The target is an HTH arsR-type domain-containing protein from Chloroflexota: MIDKCDISSVDEQTAGRVASLFESLSDPTRVRIISALVAGEVNVGDLVQAMGLSKSAISHQLRGLRDKRVIRARKKGRKVFISLDDEHISELFKRGLDHVCHE

The starting binder is a nanobody (VHH): DVQLVESGGGLVQAGGSLRLSCAASGFSVSDAHLYWGRQAPGKGREWVSFILGIFGDTAYASSVKGRFTISRDNAKNTLYLQMNNLKPEDTALYYCAKYNGKGDDERPYSWGQGTQVTVSS

The two are predicted to dock like this:
């Protein structure tokens, strides 16, 4: 058996991977970055400009998210575009948002 | 299918105000990357303001900062640009755009037809 996604038998490695994924959503700045990416890919320059944080602070957060495979990057000319790595990140964010707004 | 229809343009004296509207269909304004741009006669297009994603973080070109305000009404599915203290150099065709979110650049934006703003001195 190699069905590591069976909810009835989550092993330690899979549990760690799930925990790491949720850590990506444990910071308000990362949540705001992810929320922008739910709407689609975004130019990093536009993101920095819109969030009103330093370029270095945003770059640091983006590096962490990329290392965890939450986001991916592509270059076109001098511009860098970022997007969510897969649709599951978007679903997790929307569920969290719905929970806190539902109350 | 994405559709954007601008309105609210017109002739206004310098110092005056206008509010532009962009009625959207085929998507929700509440979770899109939306832009106001303009094109003056004989010049290229320039971005004047944008609003990103669900939380609605906004940015403005330096030439309009403090005078223009971008906003949206999720219930009406409409994007707005409030333009105050208008100057003759603000004269342009104003258009709204939605970024399509694709990595392929053949059609990166969906554009409206535009609404003309003319500011007389």
């Amino acid at each position: 058996m190699i069905d590591k996604c069976d909810i009835s038998s989550v092993d330690e490695q899979t549990a760690g991977r799930v925990a790491s994924l949720f850590e990506s959503l444990s910071d308000p700045t990362r949540v705001r970055i992810i929320s922008a990416l739910v709407a689609g890919e975004v130019n990093v320059g536009d993101l920095v400009q819109a969030m009103g944080l330093s370029k270095s602070a945003i770059s640091h957060q983006l590096r962490g998210l990329r290392d965890k495979r939450v986001i991916r990057a592509r270059k076109k000319g001098r511009k860098v575009f970022i997007s969510l790595d897969d649709e599951h990140i978007s679903e997790l964010f929307k569920r969290g948002l719905d929970h806190v707004c539902h109350e | 299918d994405v559709q954007l229809v601008e309105s609210g343009g017109g002739l206004v004296q310098a110092g005056g105000s206008l509010r532009l509207s962009c009625a959207a269909s085929g998507f929700s304004v509440s979770d899109a990357h939306l832009y106001w741009g303009r094109q003056a006669p004989g010049k290229g297009r320039e971005w004047v303001s944008f609003i990103l994603g669900i939380f609605g973080d906004t940015a403005y070109a330096s030439s309009v900062k403090g005078r223009f305000t971008i906003s949206r009404d999720n219930a009406k599915n409409t994007l707005y640009l409030q333009m105050n203290n208008l100057k003759p150099e603000d004269t342009a065709l104003y258009y709204c755009a939605k970024y399509n979110g694709k990595g392929d650049d053949e059609r990166p934006y969906s554009w409206g037809q535009g609404t003309q703003v003319t500011v007389s001195s």

The site is mostly helical, with nonpolar residues (V31, A36, A50, F93, L97) alongside charged ones (R32, E41, D46, R74). The nanobody covers much of it with CDR2, while CDR1 reaches the target's A36, G40 and D46, and CDR3 meets E41 and R74. Numbering is sequential along each chain, with no antibody scheme applied.

All structures and binding effects here are computed predictions, not experimental measurements. Each trial is compared with the baseline, the best design so far.

## Trial 1: A32E

A32E in CDR1 ranks lower and is dropped. The alanine only grazes the target's A39, and the glutamate variant cannot be placed reliably, so no contacts explain the result.

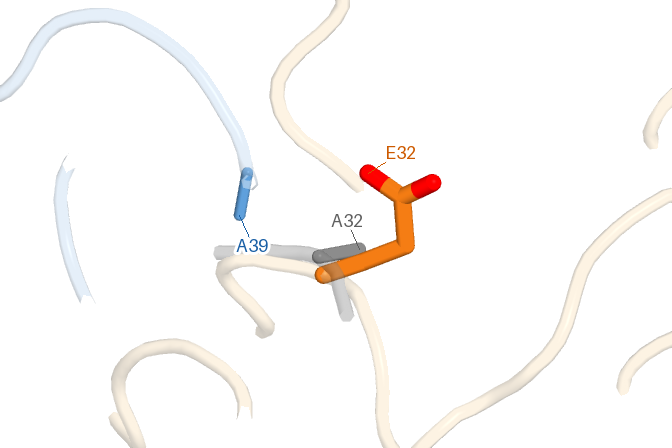
A32E near target A39, with the old side chain in gray, the new one in orange and target residues in blue. Only one of the repeated predictions is pictured each time, with dashes for its possible hydrogen bonds; the discussion ignores those that don't recur across predictions.

## Trial 2: D57W

With D57W in CDR2, the nanobody is predicted to bind much more weakly. The aspartate forms a salt bridge with the target's R32 and rests against A50. The variant has no dependable binding pose, possibly because the indole ring is too large for this spot.

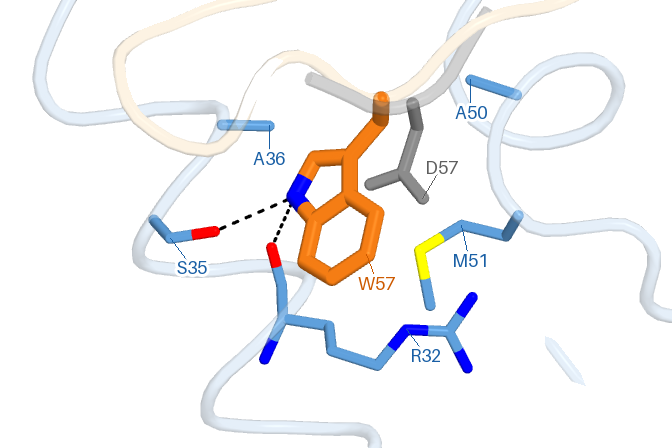
D57W with target R32, S35, A36, A50 and M51.

## Trial 3: D57L

D57L is predicted to bind more tightly and becomes the baseline. Leucine gives up the salt bridge but packs against the target's R32, whose long side chain offers nonpolar surface as well as charge. It is also cheaper to strip of water than aspartate and smaller than tryptophan, which may explain the preference. Elsewhere, binder F55 gains contact with target L97, while binder L52 loses target L47.

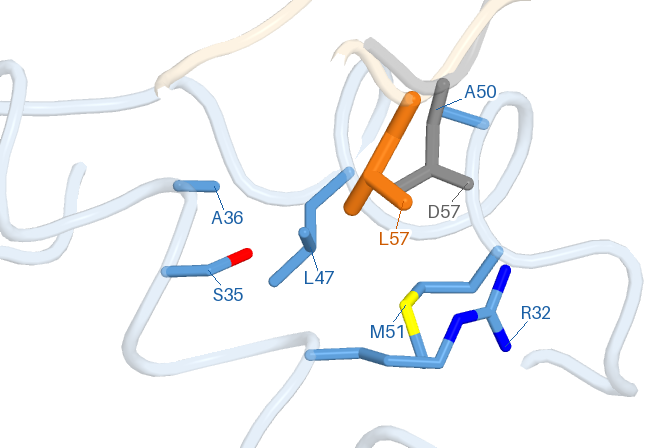
D57L with target R32, S35, A36, L47, A50 and M51.

## Trial 4: H33N+T58K+Y99R

H33N+T58K+Y99R ranks higher, and all three swaps carry forward. In CDR1, N33 keeps histidine's hydrogen bonds to the target backbone at A36 and G40, though not at E41. In CDR2, K58 stays as peripheral as the threonine. In CDR3, R99 replaces a hydrogen bond to target E41 with a salt bridge, but also approaches the positive R74.

Binder I54 meanwhile trades target V38 for F93 and L97. Either the salt bridge or this hydrophobic packing could help, and no single swap can take the credit.

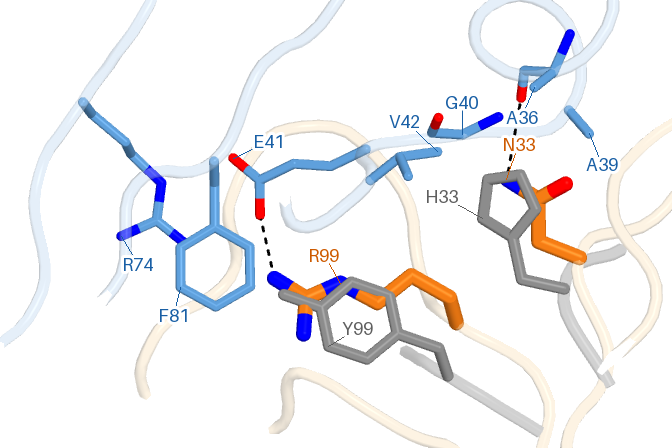
H33N and Y99R with target A36, G40, E41, R74 and F81.

## Trial 5: N33H+L57D

N33H+L57D restores two starting residues and gives a far poorer predicted binder. H33 packs more broadly around the target's A36 to V42, and D57 regains its salt bridge with R32. However, binder I54 and F55 both lose target L97, suggesting that the local gains come at the expense of hydrophobic packing.

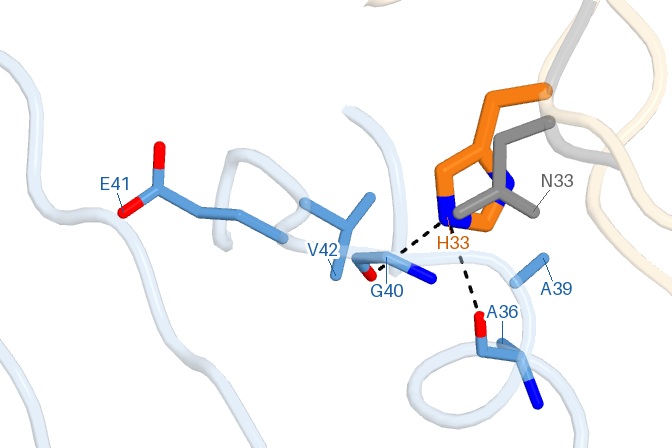
N33H with target A36, A39, G40, E41 and V42.

## Trial 6: G101R+G103D+D105K

The CDR3 swaps G101R+G103D+D105K leave the ranking about level, so the baseline stays. R101 only brushes the target's G40, and neither D103 nor K105 holds a lasting contact. The salt bridge from binder D105 to target R74 disappears, so it seems dispensable here, unless the other changes compensate.

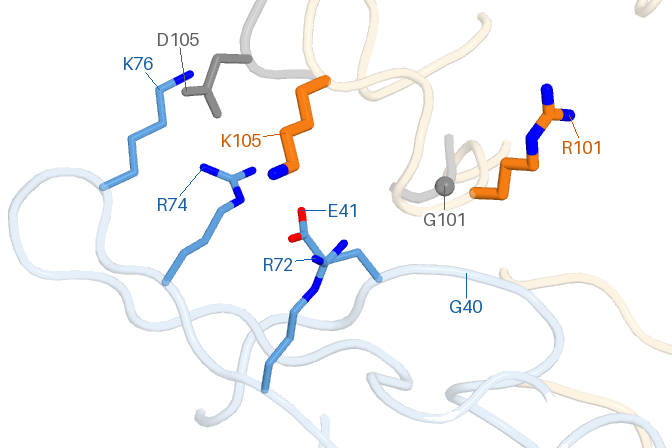
G101R and D105K with target G40, E41, R72, R74 and K76.

## Trial 7: Y35D+R107D

Y35D+R107D is a better predicted binder and takes over as the baseline. Neither aspartate touches the target consistently, and CDR1 loses the hydrogen bonds from Y35 to target D46 and from N33 to target G40.

The benefit therefore looks indirect. Binder R99 now forms a salt bridge with target D46, binder D104 pairs with target R74, and binder F50 reaches target A50. Less bulk at 35 or the charge reversal at 107 may let CDR3 settle differently.

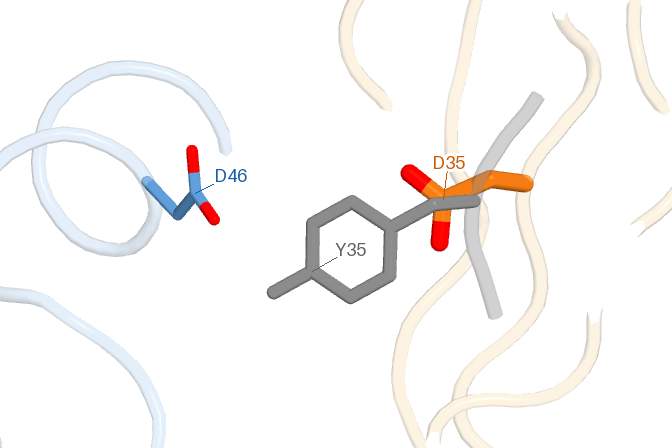
Y35D with target D46.

## Trial 8: F50Y+G103R

F50Y+G103R is predicted to bind more weakly. In CDR2, Y50 adds hydrogen bonds to the target's Q49 and D46 backbone but loses the packing against A50. In CDR3, R103 brings a positive charge beside target R74, which loses its salt bridge with binder D104. Repulsion is a plausible cause, though the tyrosine may contribute.

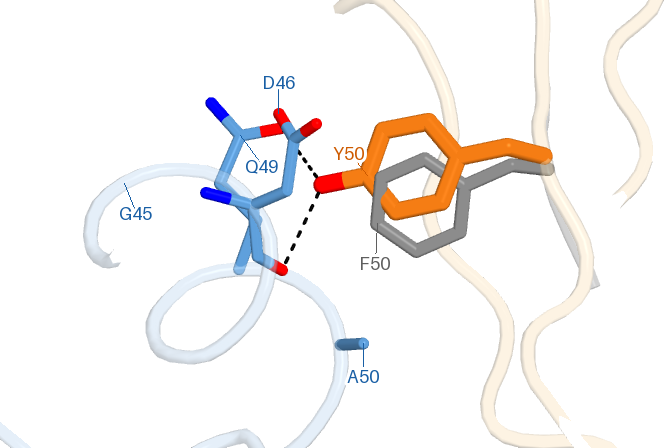
F50Y with target G45, D46, Q49 and A50.

## Trial 9: L52N+I54Q

L52N+I54Q ranks far lower. In the baseline, these CDR2 residues cover nonpolar target surface, L52 at A36 and I54 at F93 and L97. Amides would have little to hydrogen-bond with on those side chains, although this is only an inference because the variant yields no trustworthy pose.

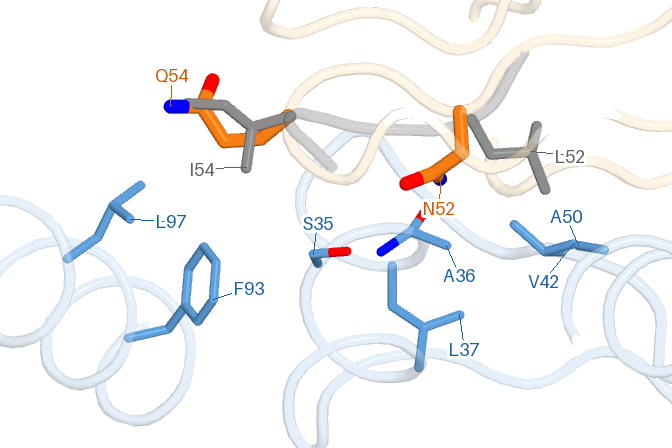
L52N and I54Q laid onto the baseline pose, with target A36, V42, F93 and L97.

## Trial 10: N33Q+I54L+G103Y

Predicted binding is much weaker with N33Q+I54L+G103Y. The longer Q33 hydrogen-bonds to the target's D46 in place of the A36 backbone. L54 keeps target F93 and adds a backbone hydrogen bond with S35, but loses L97, and binder L57 comes off target R32. Y103 makes new contacts with target E41, K76 and F81, which apparently cannot offset the changes in CDR1 and CDR2.

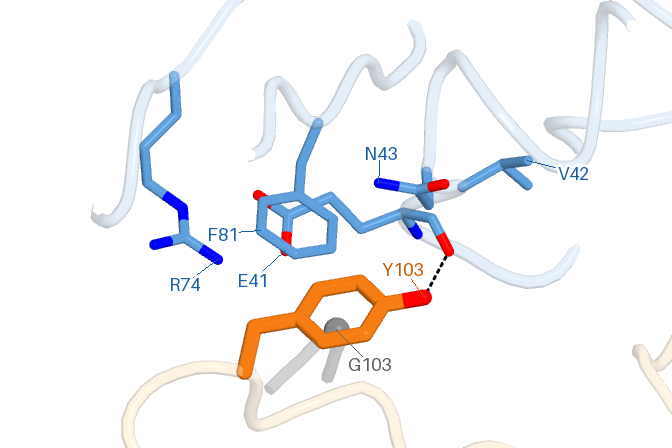
G103Y with target E41, V42, N43, R74 and F81.

## Trial 11: F50N

F50N alone makes a far poorer predicted binder. The phenyl ring lies against the target's D46 and A50, whereas the small, polar asparagine hardly reaches D46. Lost packing is the likeliest cause. Binder D105 also gains a salt bridge with target R74, but sits near the like-charged E41.

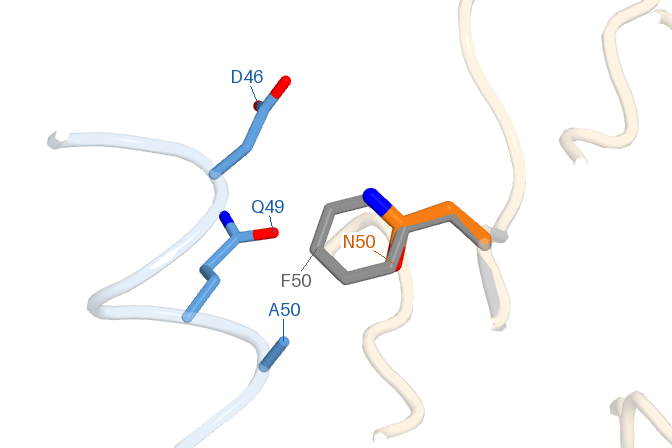
F50N with target D46, Q49 and A50.

## Trial 12: A59L

A59L in CDR2 ranks far below the baseline. Leucine touches the target's Q49 just as alanine does, but binder framework residue W47 loses its own contact with Q49, and binder L57 shifts from target R32 to M51. The added bulk probably disturbs its neighbours.

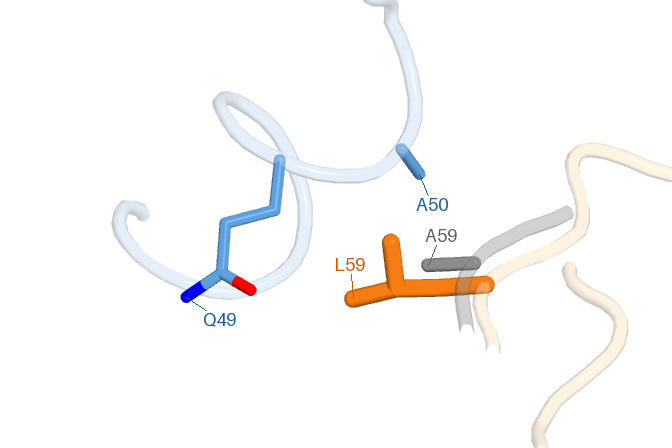
A59L with target Q49 and A50.

## Trial 13: L57I+R99K+G101R

L57I+R99K+G101R is predicted to bind much more weakly, and the contacts do not show why. I57 keeps the target's R32 and adds A50 and M51, K99 preserves the salt bridge with D46, and R101 hydrogen-bonds to the backbone at V38 and E41. A richer set of contacts need not mean a higher ranking.

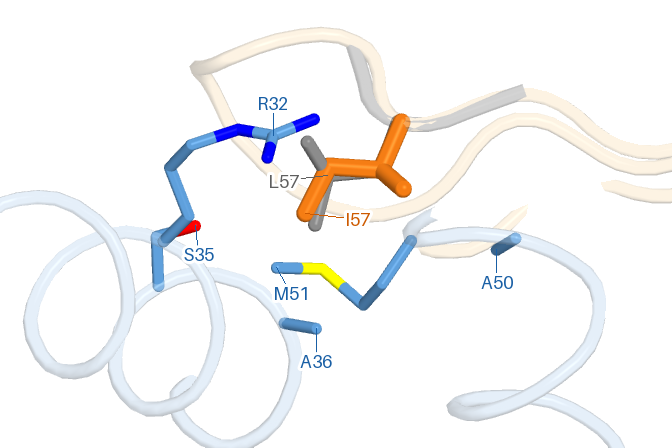
L57I with target R32, S35, A36, A50 and M51.

## Trial 14: G53R+I54V+K102F

G53R+I54V+K102F comes out as a much poorer predicted binder, with no convincing placement on the target. In the baseline, G53 and K102 only skim target S35 and E41, respectively, while I54 sits against F93 and L97. Valine's shorter reach or the loss of glycine's flexibility could upset CDR2, but neither can be separated from the CDR3 swap.

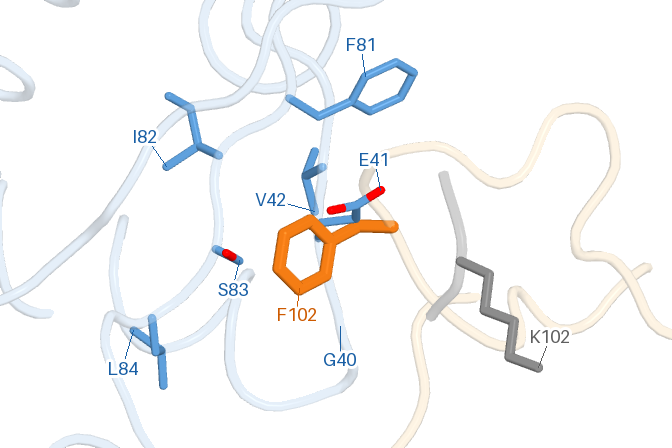
K102F laid onto the baseline pose, with target G40, E41, V42 and F81.

## Trial 15: F50H

F50H ranks much lower. Histidine still lies against the target's D46 and adds a hydrogen bond to its backbone, but contact with A50 goes, as does the salt bridge between binder D104 and target R74. Tyrosine, asparagine and histidine all lose A50, which suggests that a wholly nonpolar ring suits this position.

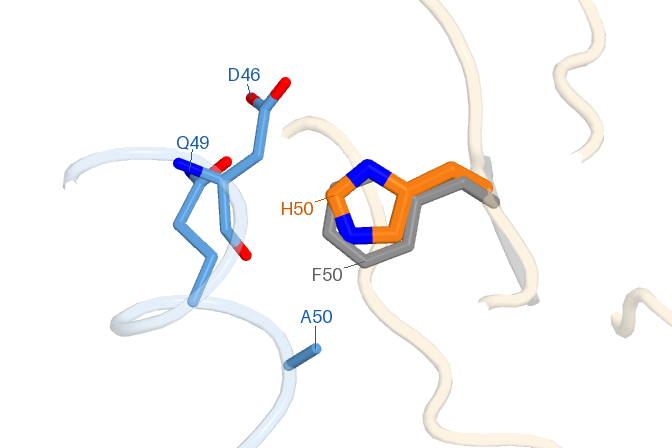
F50H with target D46, Q49 and A50.

## Trial 16: N33H+K58T

The double reversion N33H+K58T is predicted to bind far more weakly. Position 58 remains marginal, while H33 spreads over the target's A36, A39, G40 and V42. Binder L52 loses target A36, and binder I54 leaves F93 and L97 for V38. The link from I54 to L97 also breaks in trial 5, so histidine may displace CDR2, though neither trial tests it alone.

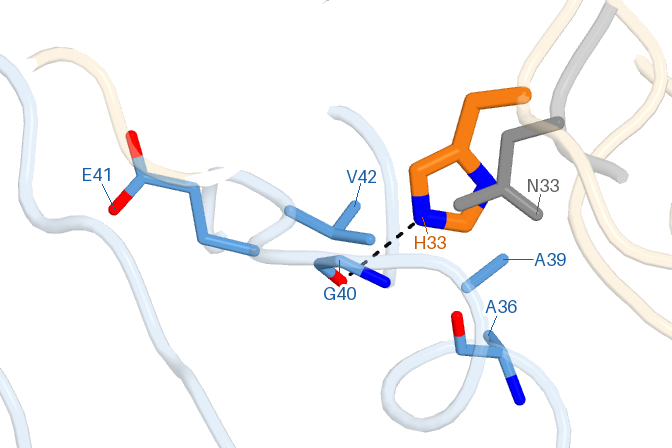
N33H with target A36, A39, G40, E41 and V42.

## The final design

The best design comes from trial 7. It carries H33N+Y35D+D57L+T58K+Y99R+R107D and ranks far higher than the start, with a confidently predicted interface.

Its sequence is: DVQLVESGGGLVQAGGSLRLSCAASGFSVSDANLDWGRQAPGKGREWVSFILGIFGLKAYASSVKGRFTISRDNAKNTLYLQMNNLKPEDTALYYCAKRNGKGDDEDPYSWGQGTQVTVSS

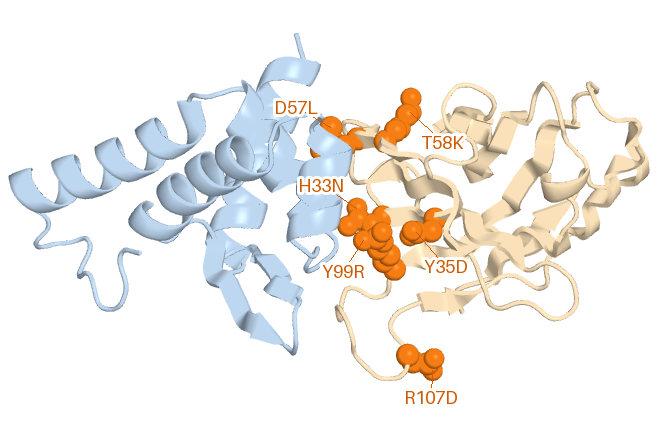
The final complex, with the target in pale blue, the binder in pale orange and side chains that differ from the start as orange spheres.

The predictions favor a hydrophobic, closely fitted CDR2. Aromatic F50 lies on the target's D46 and A50, and F55 on its V31, R32, S35 and F93. Aliphatic L52 covers target A36, I54 covers F93 and L97, and L57 rests on R32, where leucine outranks a salt-bridging aspartate. A small alanine at 59 appears to let binder W47 share target Q49.

Around that core, they favor a compact asparagine at 33 for hydrogen bonding to the target's A36 backbone, and complementary charges in CDR3: R99 opposite target D46, and D104 opposite R74 and K76. This pairing appears with aspartates at binder positions 35 and 107, while glycine at 103 provides a backbone hydrogen bond to target E41.

They argue against polar side chains at binder positions 50, 52 and 54, tryptophan at 57, extra bulk at 59 and, less certainly, larger residues at 33 or a positive charge at 103. New hydrogen bonds are generally a poor trade in these predictions when they cost CDR2 its packing.